Q: Which surface does this nanobody cover on its target, an antibiotic biosynthesis monooxygenase from Cobetia?

Target: MIWVVATVTAKQGHGKDVFNELCAVAPTVREEDGCHAYHPCLDSERVASKDNEARPDTITVVEAWESHDALQAHRETEHMQRFRDNAGEWITDGDIRILSPAG

Starting nanobody: QVQLQESGGGLVQPGGSLRLSCAASGSLKSFISMGWYRQTPGNQRELVATIYKKGSTDYADSLKGRFTISRENAENTVYLQMNSLKPEDTAIYYCKYSEWLDDYHYDAYWGQGTQVTVSS

A model of the two together, with the target as the first chain:
């Protein structure tokens, strides 16, 4: 079991466009072999801490995969190619952390 | 691996036109965009124009209307039509190709650059 946290930066004013495309593909991703979680997220606007000021053009995707092979197979799917084609002009940066959970 | 071959630069008088081309070779399945940047000595590269896989375009605001980017899908080639050239357009013009490394991260390849000189 591996966890993935992706931080996706959209062009200014296009965070919702990227989020919507991720939400559109997410049900299909959850049906893939080895997918245990796939959750596109926006920052919460109702946090009582200055340390969590909402970023309107940043999307966080929280994922869990059976294995590195399952994650690699996910990246090669036709529905992820369609996502990249549809949203690619709106994405300016991405940071992907692959995590081994403790305990 | 993607390789870029640029052509079309040179010397032109003010008010003249040039057409730059950049041909990409290699696998283009991960293709995001191709475009042009330019650089004068002592300055950072600046955007000129970008064309995306689905055909949308971005231009530097000051160049829109004089410069037009287009793409030949069958040849994997982009063109920059530069009209009404001015001495301030003198620069090295670089082709840029962008492709996906994974779902959210991409990398860029740069051409060697082609000199455009607009004589005063």

A: It covers a patch of helices and neighbouring strands, mainly using its CDR2 and CDR3 loops. Structures and outcomes here are computed rather than measured, with each effect drawn from comparing predicted interfaces. Numbering runs sequentially along each chain, without an antibody scheme.

Q: How do you rate the binder with asparagine in place of Ser30 and threonine in place of His105?

A: Beneficial, the predictions say, so this becomes the working design. Position 30 in CDR1 makes no steady contact either way. In CDR3, histidine only grazes the target's Gly94, while threonine packs against it, although the binder's Tyr104 loses its backbone hydrogen bond there. The closer fit may explain the gain, but neither replacement is tested alone.

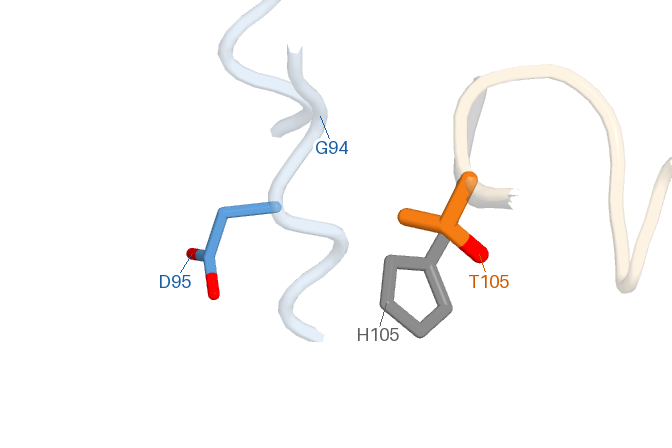
Threonine in place of His105 near the target's Gly94 and Asp95, with the old side chain gray, the new one orange and target residues blue. Dashes in these pictures mark polar contacts in a single prediction; a bond that most other predictions lack is treated as absent in the text.

Q: Would you expect asparagine in place of Asp102 to help engage the target?

A: No, predicted engagement seems unaffected, and the working design stands. Both residues rest on the target's Ile96, and asparagine also touches Arg75. The charge at this CDR3 position appears dispensable.

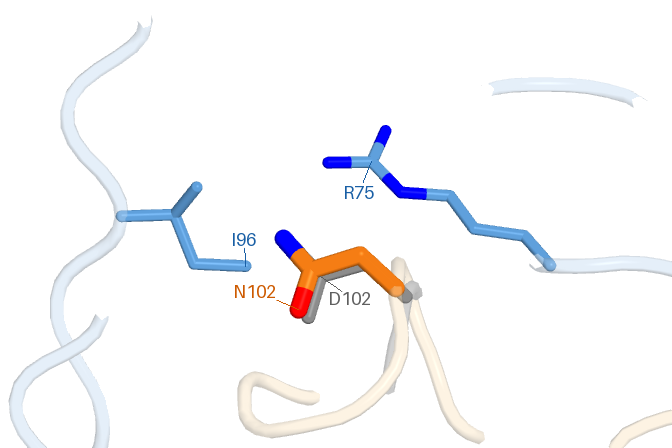
Asparagine in place of Asp102, beside the target's Arg75 and Ile96.

Q: What happens with isoleucine in place of Tyr52 and phenylalanine in place of Tyr104?

A: Predicted binding falls sharply, and the complex cannot be modelled with confidence. In the working design, Tyr52 of CDR2 packs on the target's Glu89. Tyr104 fills a pocket of the target's Ala6, Val8, Leu22, Phe83 and Ile96 and hydrogen-bonds to Tyr38. Phenylalanine lacks the hydroxyl for that bond, and isoleucine has no ring, so either could be responsible.

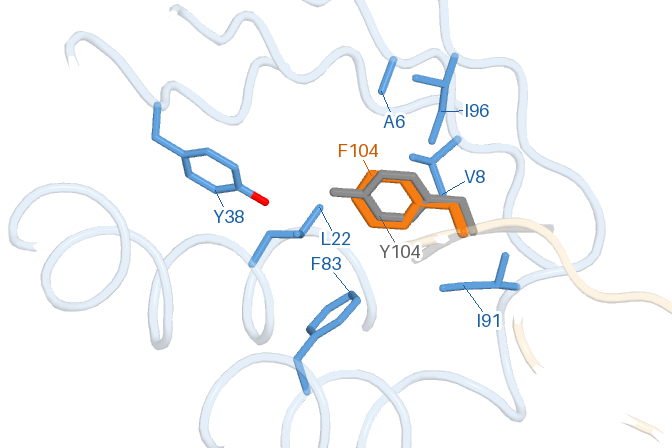
Phenylalanine in place of Tyr104, among the target's Ala6, Val8, Leu22, Tyr38, Phe83 and Ile96.

Q: Is the variant with arginine in place of Ser56 worse than the working design?

A: Yes, it is predicted to be worse. This CDR2 serine hydrogen-bonds to the target's Glu89. Arginine could in principle pair with that acid, but no reliable pose emerges. Its bulk, or its charge near the target's Lys11, may be the obstacle.

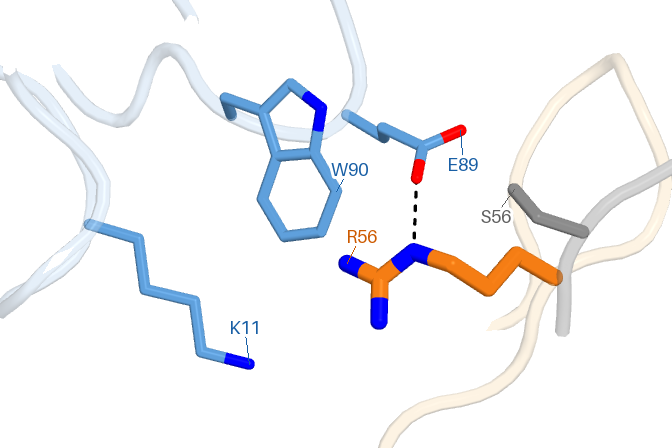
Arginine in place of Ser56, near the target's Lys11, Glu89 and Trp90.

Q: How would you classify glutamate in place of Asp58?

A: Neutral for predicted affinity, so aspartate stays. Either acid at this CDR2 position forms a salt bridge with the target's Lys11, whose flexible side chain can presumably accommodate the extra length.

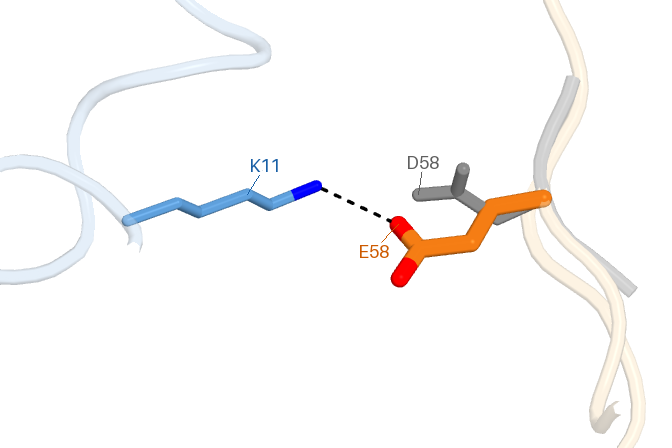
Glutamate in place of Asp58, beside the target's Lys11.

Q: How does tryptophan in place of Asp103 rate?

A: Harmful, most likely. This CDR3 aspartate packs on the target's Met80 and forms a salt bridge with Arg84. Tryptophan gives up the charge and adds a bulky ring, which may be why the prediction leaves the binder's placement uncertain.

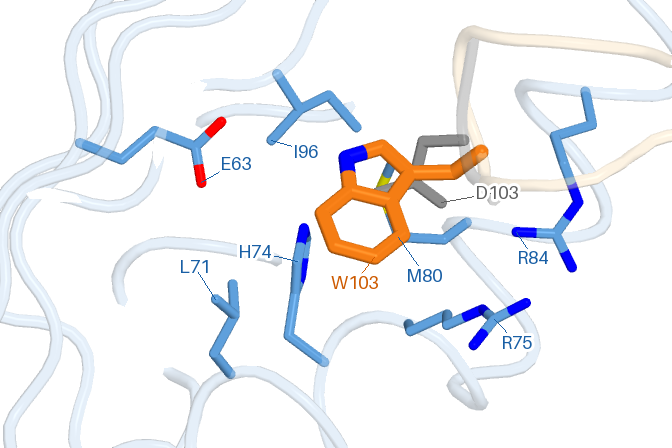
Tryptophan in place of Asp103, near the target's His74, Arg75, Met80 and Arg84.

Q: Should proline in place of Tyr106 help?

A: Yes, it should help greatly, and the variant becomes the working design. Tyrosine packs on the target's Thr92 and hydrogen-bonds to its backbone. Proline loses that bond but packs on both Thr92 and Asp93, while the binder's Thr105 gains a hydrogen bond to the backbone of the target's Gly94. Proline's rigidity may hold CDR3 in a shape that suits this strand.

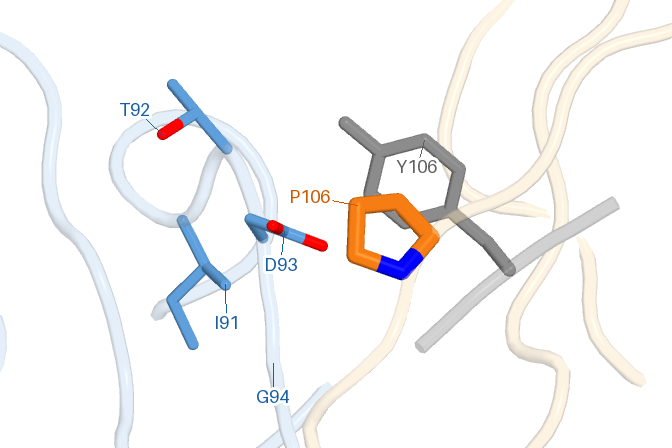
Proline in place of Tyr106, along the target's Ile91, Thr92, Asp93 and Gly94.

Q: What does aspartate in place of Thr105 do to binding?

A: Predicted binding decreases, so threonine stays. Aspartate still packs on the target's Gly94, but loses the hydrogen bond to its backbone and brings a negative charge close to Asp93. Those costs seem to outweigh a new salt bridge between the binder's Asp102 and the target's Arg75.

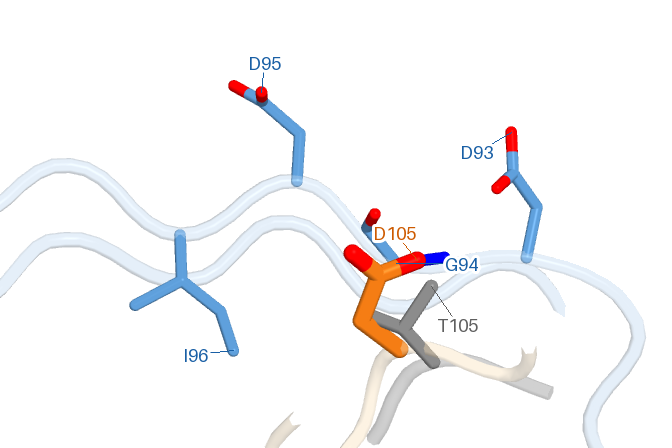
Aspartate in place of Thr105, near the target's Asp93, Gly94 and Asp95.

Q: Is the binder worse with lysine in place of Ile32 and glutamate in place of Asp103?

A: No, it is predicted to be better, and both carry forward into the working design. In CDR1, lysine keeps isoleucine's packing on the target's Gly88 and adds hydrogen bonds to the backbone of Gly88 and Ile91. At 103, aspartate pairs with the target's Arg75 and Arg84 in the preceding design. Glutamate keeps only the Arg75 bridge, trades Met80 for Ile96, and approaches the like-charged Glu63. The binder's Tyr104 picks up the target's Met80, while Tyr52 loses a hydrogen bond to the target's Lys11. Lysine's new bonds are a plausible source of the gain, but the credit cannot be divided.

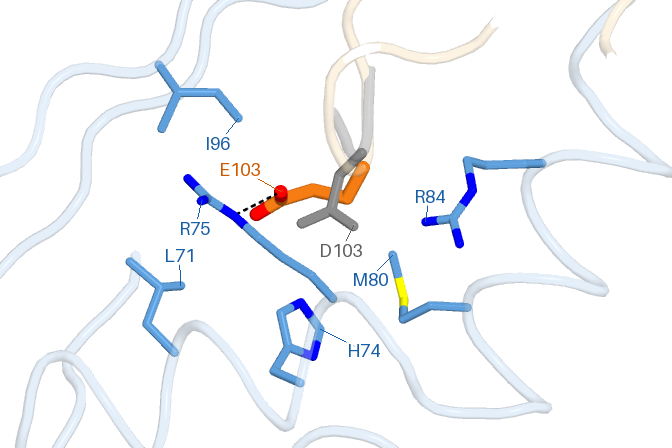
Glutamate in place of Asp103, near the target's Arg75, Met80, Arg84 and Ile96.

Q: How would you classify asparagine in place of both Tyr52 and Asp102?

A: Strongly affinity-reducing, as modelled. Position 102 still packs on the target's Ile96, but position 52 lets go of Glu89 and finds no stable partner. The binder's Ser56 and Asp58 also lose their links to the target's Glu89 and Lys11. Since asparagine at 102 is neutral alone in an earlier design, the missing ring at 52 is the likelier cause.

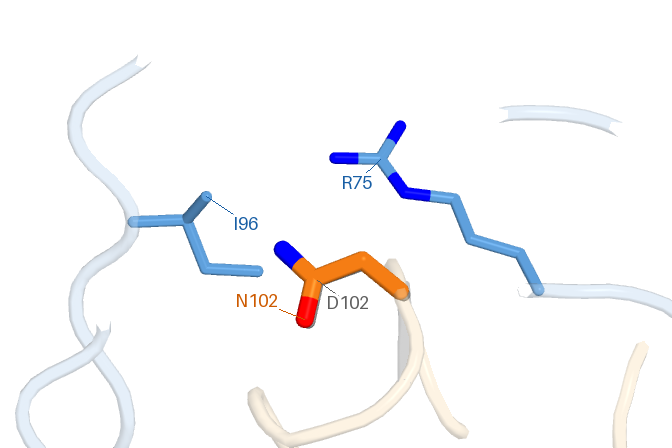
Asparagine in place of Asp102, with the target's Arg75 and Ile96.

Q: How do you rate leucine in place of Lys54, together with asparagine in place of Asp102?

A: Neutral, most likely, and neither is kept. In CDR2, leucine preserves lysine's packing on the target's Asp85 but drops its hydrogen bond to Asn86. Asparagine adds contact with the target's Arg75 alongside Ile96. The lost bond seems to matter little.

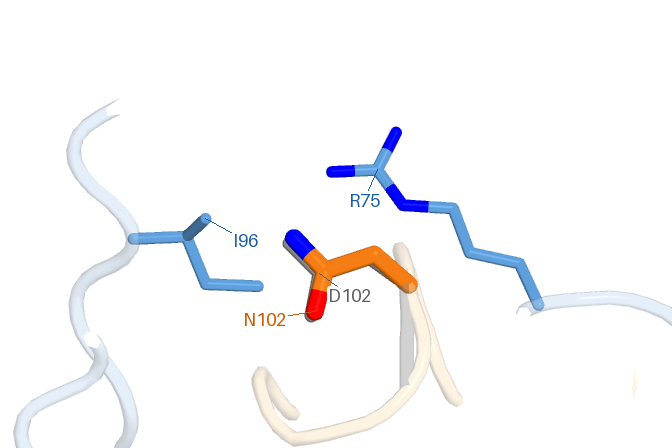
Asparagine in place of Asp102, next to the target's Arg75 and Ile96.

Q: Would you expect threonine in place of Ser56 and arginine in place of Pro106 to help?

A: No, they should hinder engagement severely. Threonine retains the hydrogen bond to the target's Glu89. Arginine bonds to the backbone of the target's Thr92 but gives up proline's packing on Thr92 and Asp93. The binder's Thr105 gains contact with the target's Asp95, while Tyr104 loses Met80. Removing proline looks the more probable cause, though the variant does not isolate it.

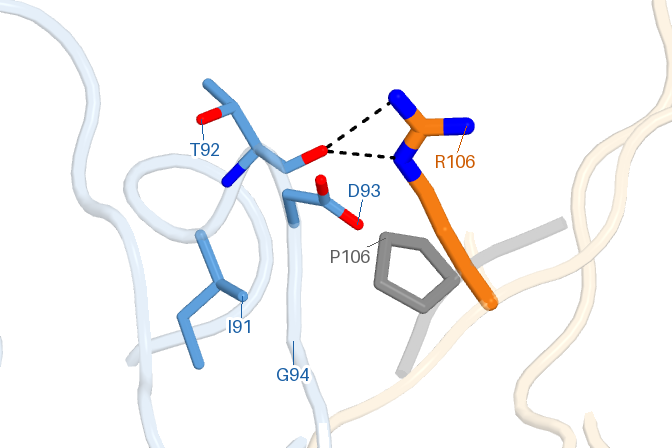
Arginine in place of Pro106, near the target's Thr92 and Asp93.

Q: What happens with valine in place of Glu103 and leucine in place of Pro106?

A: Binding is expected to decrease. Valine escapes the target's Glu63 and still touches Arg75, but loses the salt bridge and the Ile96 contact. Leucine packs on the target's Thr92 without Asp93. The binder's Asp102 takes over the Arg75 bridge and Thr105 reaches the target's Asp95 and Ile96, evidently without making up the loss.

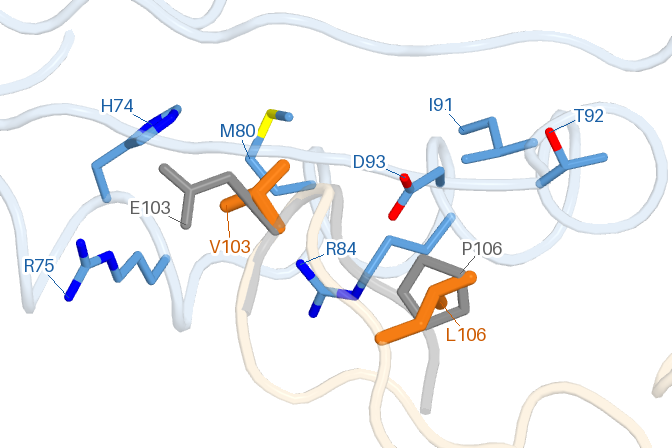
Valine in place of Glu103 and leucine in place of Pro106, near the target's Arg75, Thr92 and Asp93.

Q: Is histidine in place of Tyr52 worse than the working design?

A: No, the predictions are comparable, and tyrosine stays. Histidine packs on the target's Glu89 as tyrosine does. Together with the isoleucine and asparagine variants, this suggests that a flat ring is the useful feature.

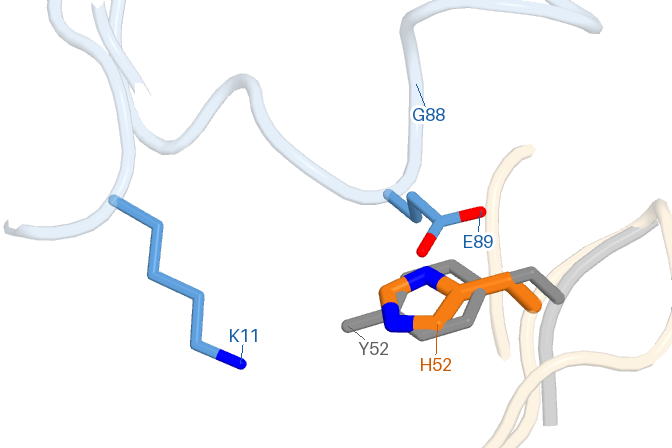
Histidine in place of Tyr52, near the target's Lys11, Gly88 and Glu89.

Q: How would you classify asparagine in place of Tyr104?

A: Affinity-reducing, by prediction. Of the target's pocket residues, asparagine touches only Val8, and the hydrogen bond to Tyr38 disappears. The binder's Pro106 also shifts from the target's Thr92 to Ile91. A small polar side chain probably leaves this hydrophobic cavity underfilled.

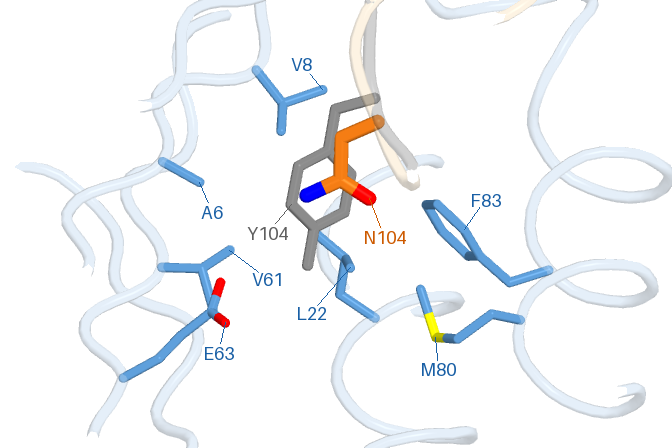
Asparagine in place of Tyr104, among the target's Ala6, Val8, Leu22, Met80 and Phe83.

Q: How do arginine in place of Trp100 and leucine in place of Glu103 rate?

A: Very harmful, most likely, and no trustworthy arrangement of the complex emerges. Trp100 in CDR3 ordinarily lies against the target's Arg84, Gly88 and Ile91. Arginine would put a positive charge by Arg84, and leucine cannot form the salt bridge to Arg75. Either or both could be at fault.

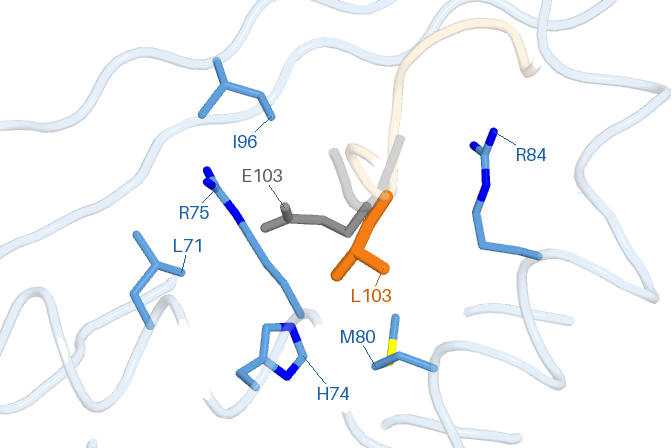
Leucine in place of Glu103, near the target's His74, Arg75, Arg84 and Ile96.

Q: Should proline in place of Glu103 and glutamate in place of Tyr104 help?

A: No, they should weaken engagement greatly. Proline packs on the target's His74, Arg75 and Met80 but forms no salt bridge. Glutamate keeps the bond to the target's Tyr38, yet loses Leu22, Met80 and Ile96 and sits near Glu63, as the binder's Asp102 now does. Farther off, the binder's Lys53 loses its salt bridge to the target's Asp85. Burying an acid near another acid is probably costly, though proline may contribute.

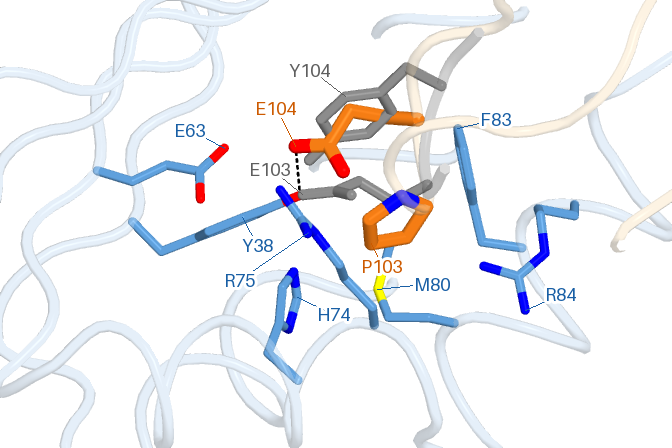
Proline in place of Glu103 and glutamate in place of Tyr104, near the target's Tyr38, Glu63, Arg75 and Phe83.

Q: What happens with phenylalanine in place of Lys32 and aspartate in place of Glu103?

A: Predicted binding drops steeply. Phenylalanine packs on the target's Gly88 but cannot make lysine's hydrogen bonds to the backbone. Aspartate moves the salt bridge from the target's Arg75 to Arg84 and hydrogen-bonds to His74. The binder's Ser56 loses the target's Glu89, and Tyr104 loses Met80. Aspartate serves in earlier designs, so suspicion falls on position 32, without proof.

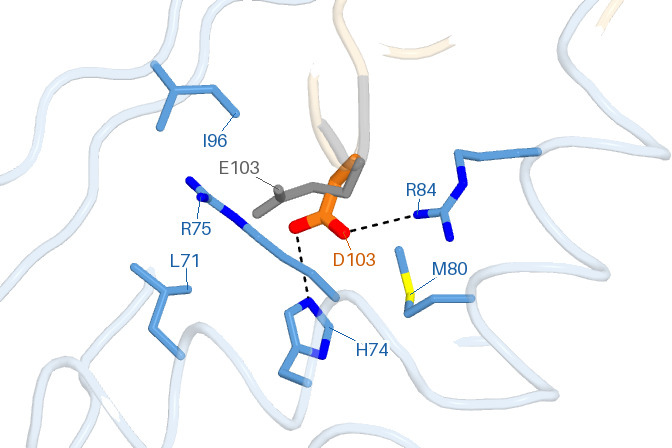
Aspartate in place of Glu103, near the target's His74, Arg75, Met80 and Arg84.

Q: Which design comes out best overall?

A: The one carrying Asn30, Lys32, Glu103, Thr105 and Pro106, which has a confidently modelled interface and is predicted to bind far better than the start.

Final nanobody: QVQLQESGGGLVQPGGSLRLSCAASGSLKNFKSMGWYRQTPGNQRELVATIYKKGSTDYADSLKGRFTISRENAENTVYLQMNSLKPEDTAIYYCKYSEWLDEYTPDAYWGQGTQVTVSS

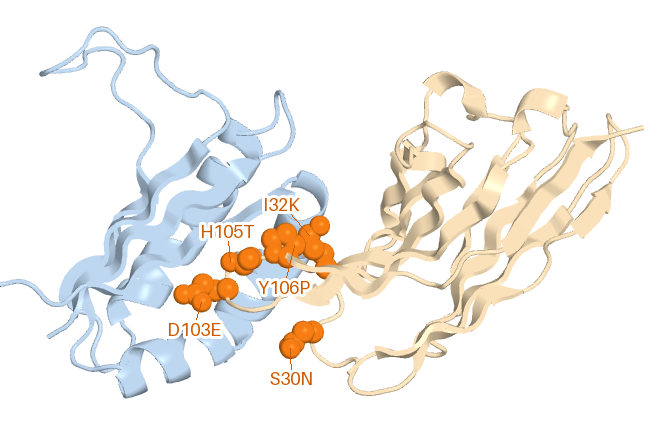
The whole final complex, with the target pale blue, the binder pale orange and side chains that differ from the start as orange spheres.

Q: What does this target want from a binder?

A: In CDR3, the predictions favor tyrosine at 104, filling the hydrophobic pocket and bonding to the target's Tyr38, and an acid at 103 facing the target's arginines. Threonine at 105 and proline at 106 suit the target's strand from Thr92 to Gly94, with proline giving the clearest single gain. Tryptophan at 100 looks worth keeping, though it is never replaced alone.

Elsewhere on the binder, they favor lysine at 32 for backbone hydrogen bonds, a ring at 52 and a small hydroxyl side chain at 56 against the target's Glu89, and either acid at 58 for the target's Lys11. Positions 54 and 102 seem tolerant. The predictions argue against an acid at 105, a small or charged residue at 104, tryptophan at 103, arginine at 56, and giving up the proline at 106.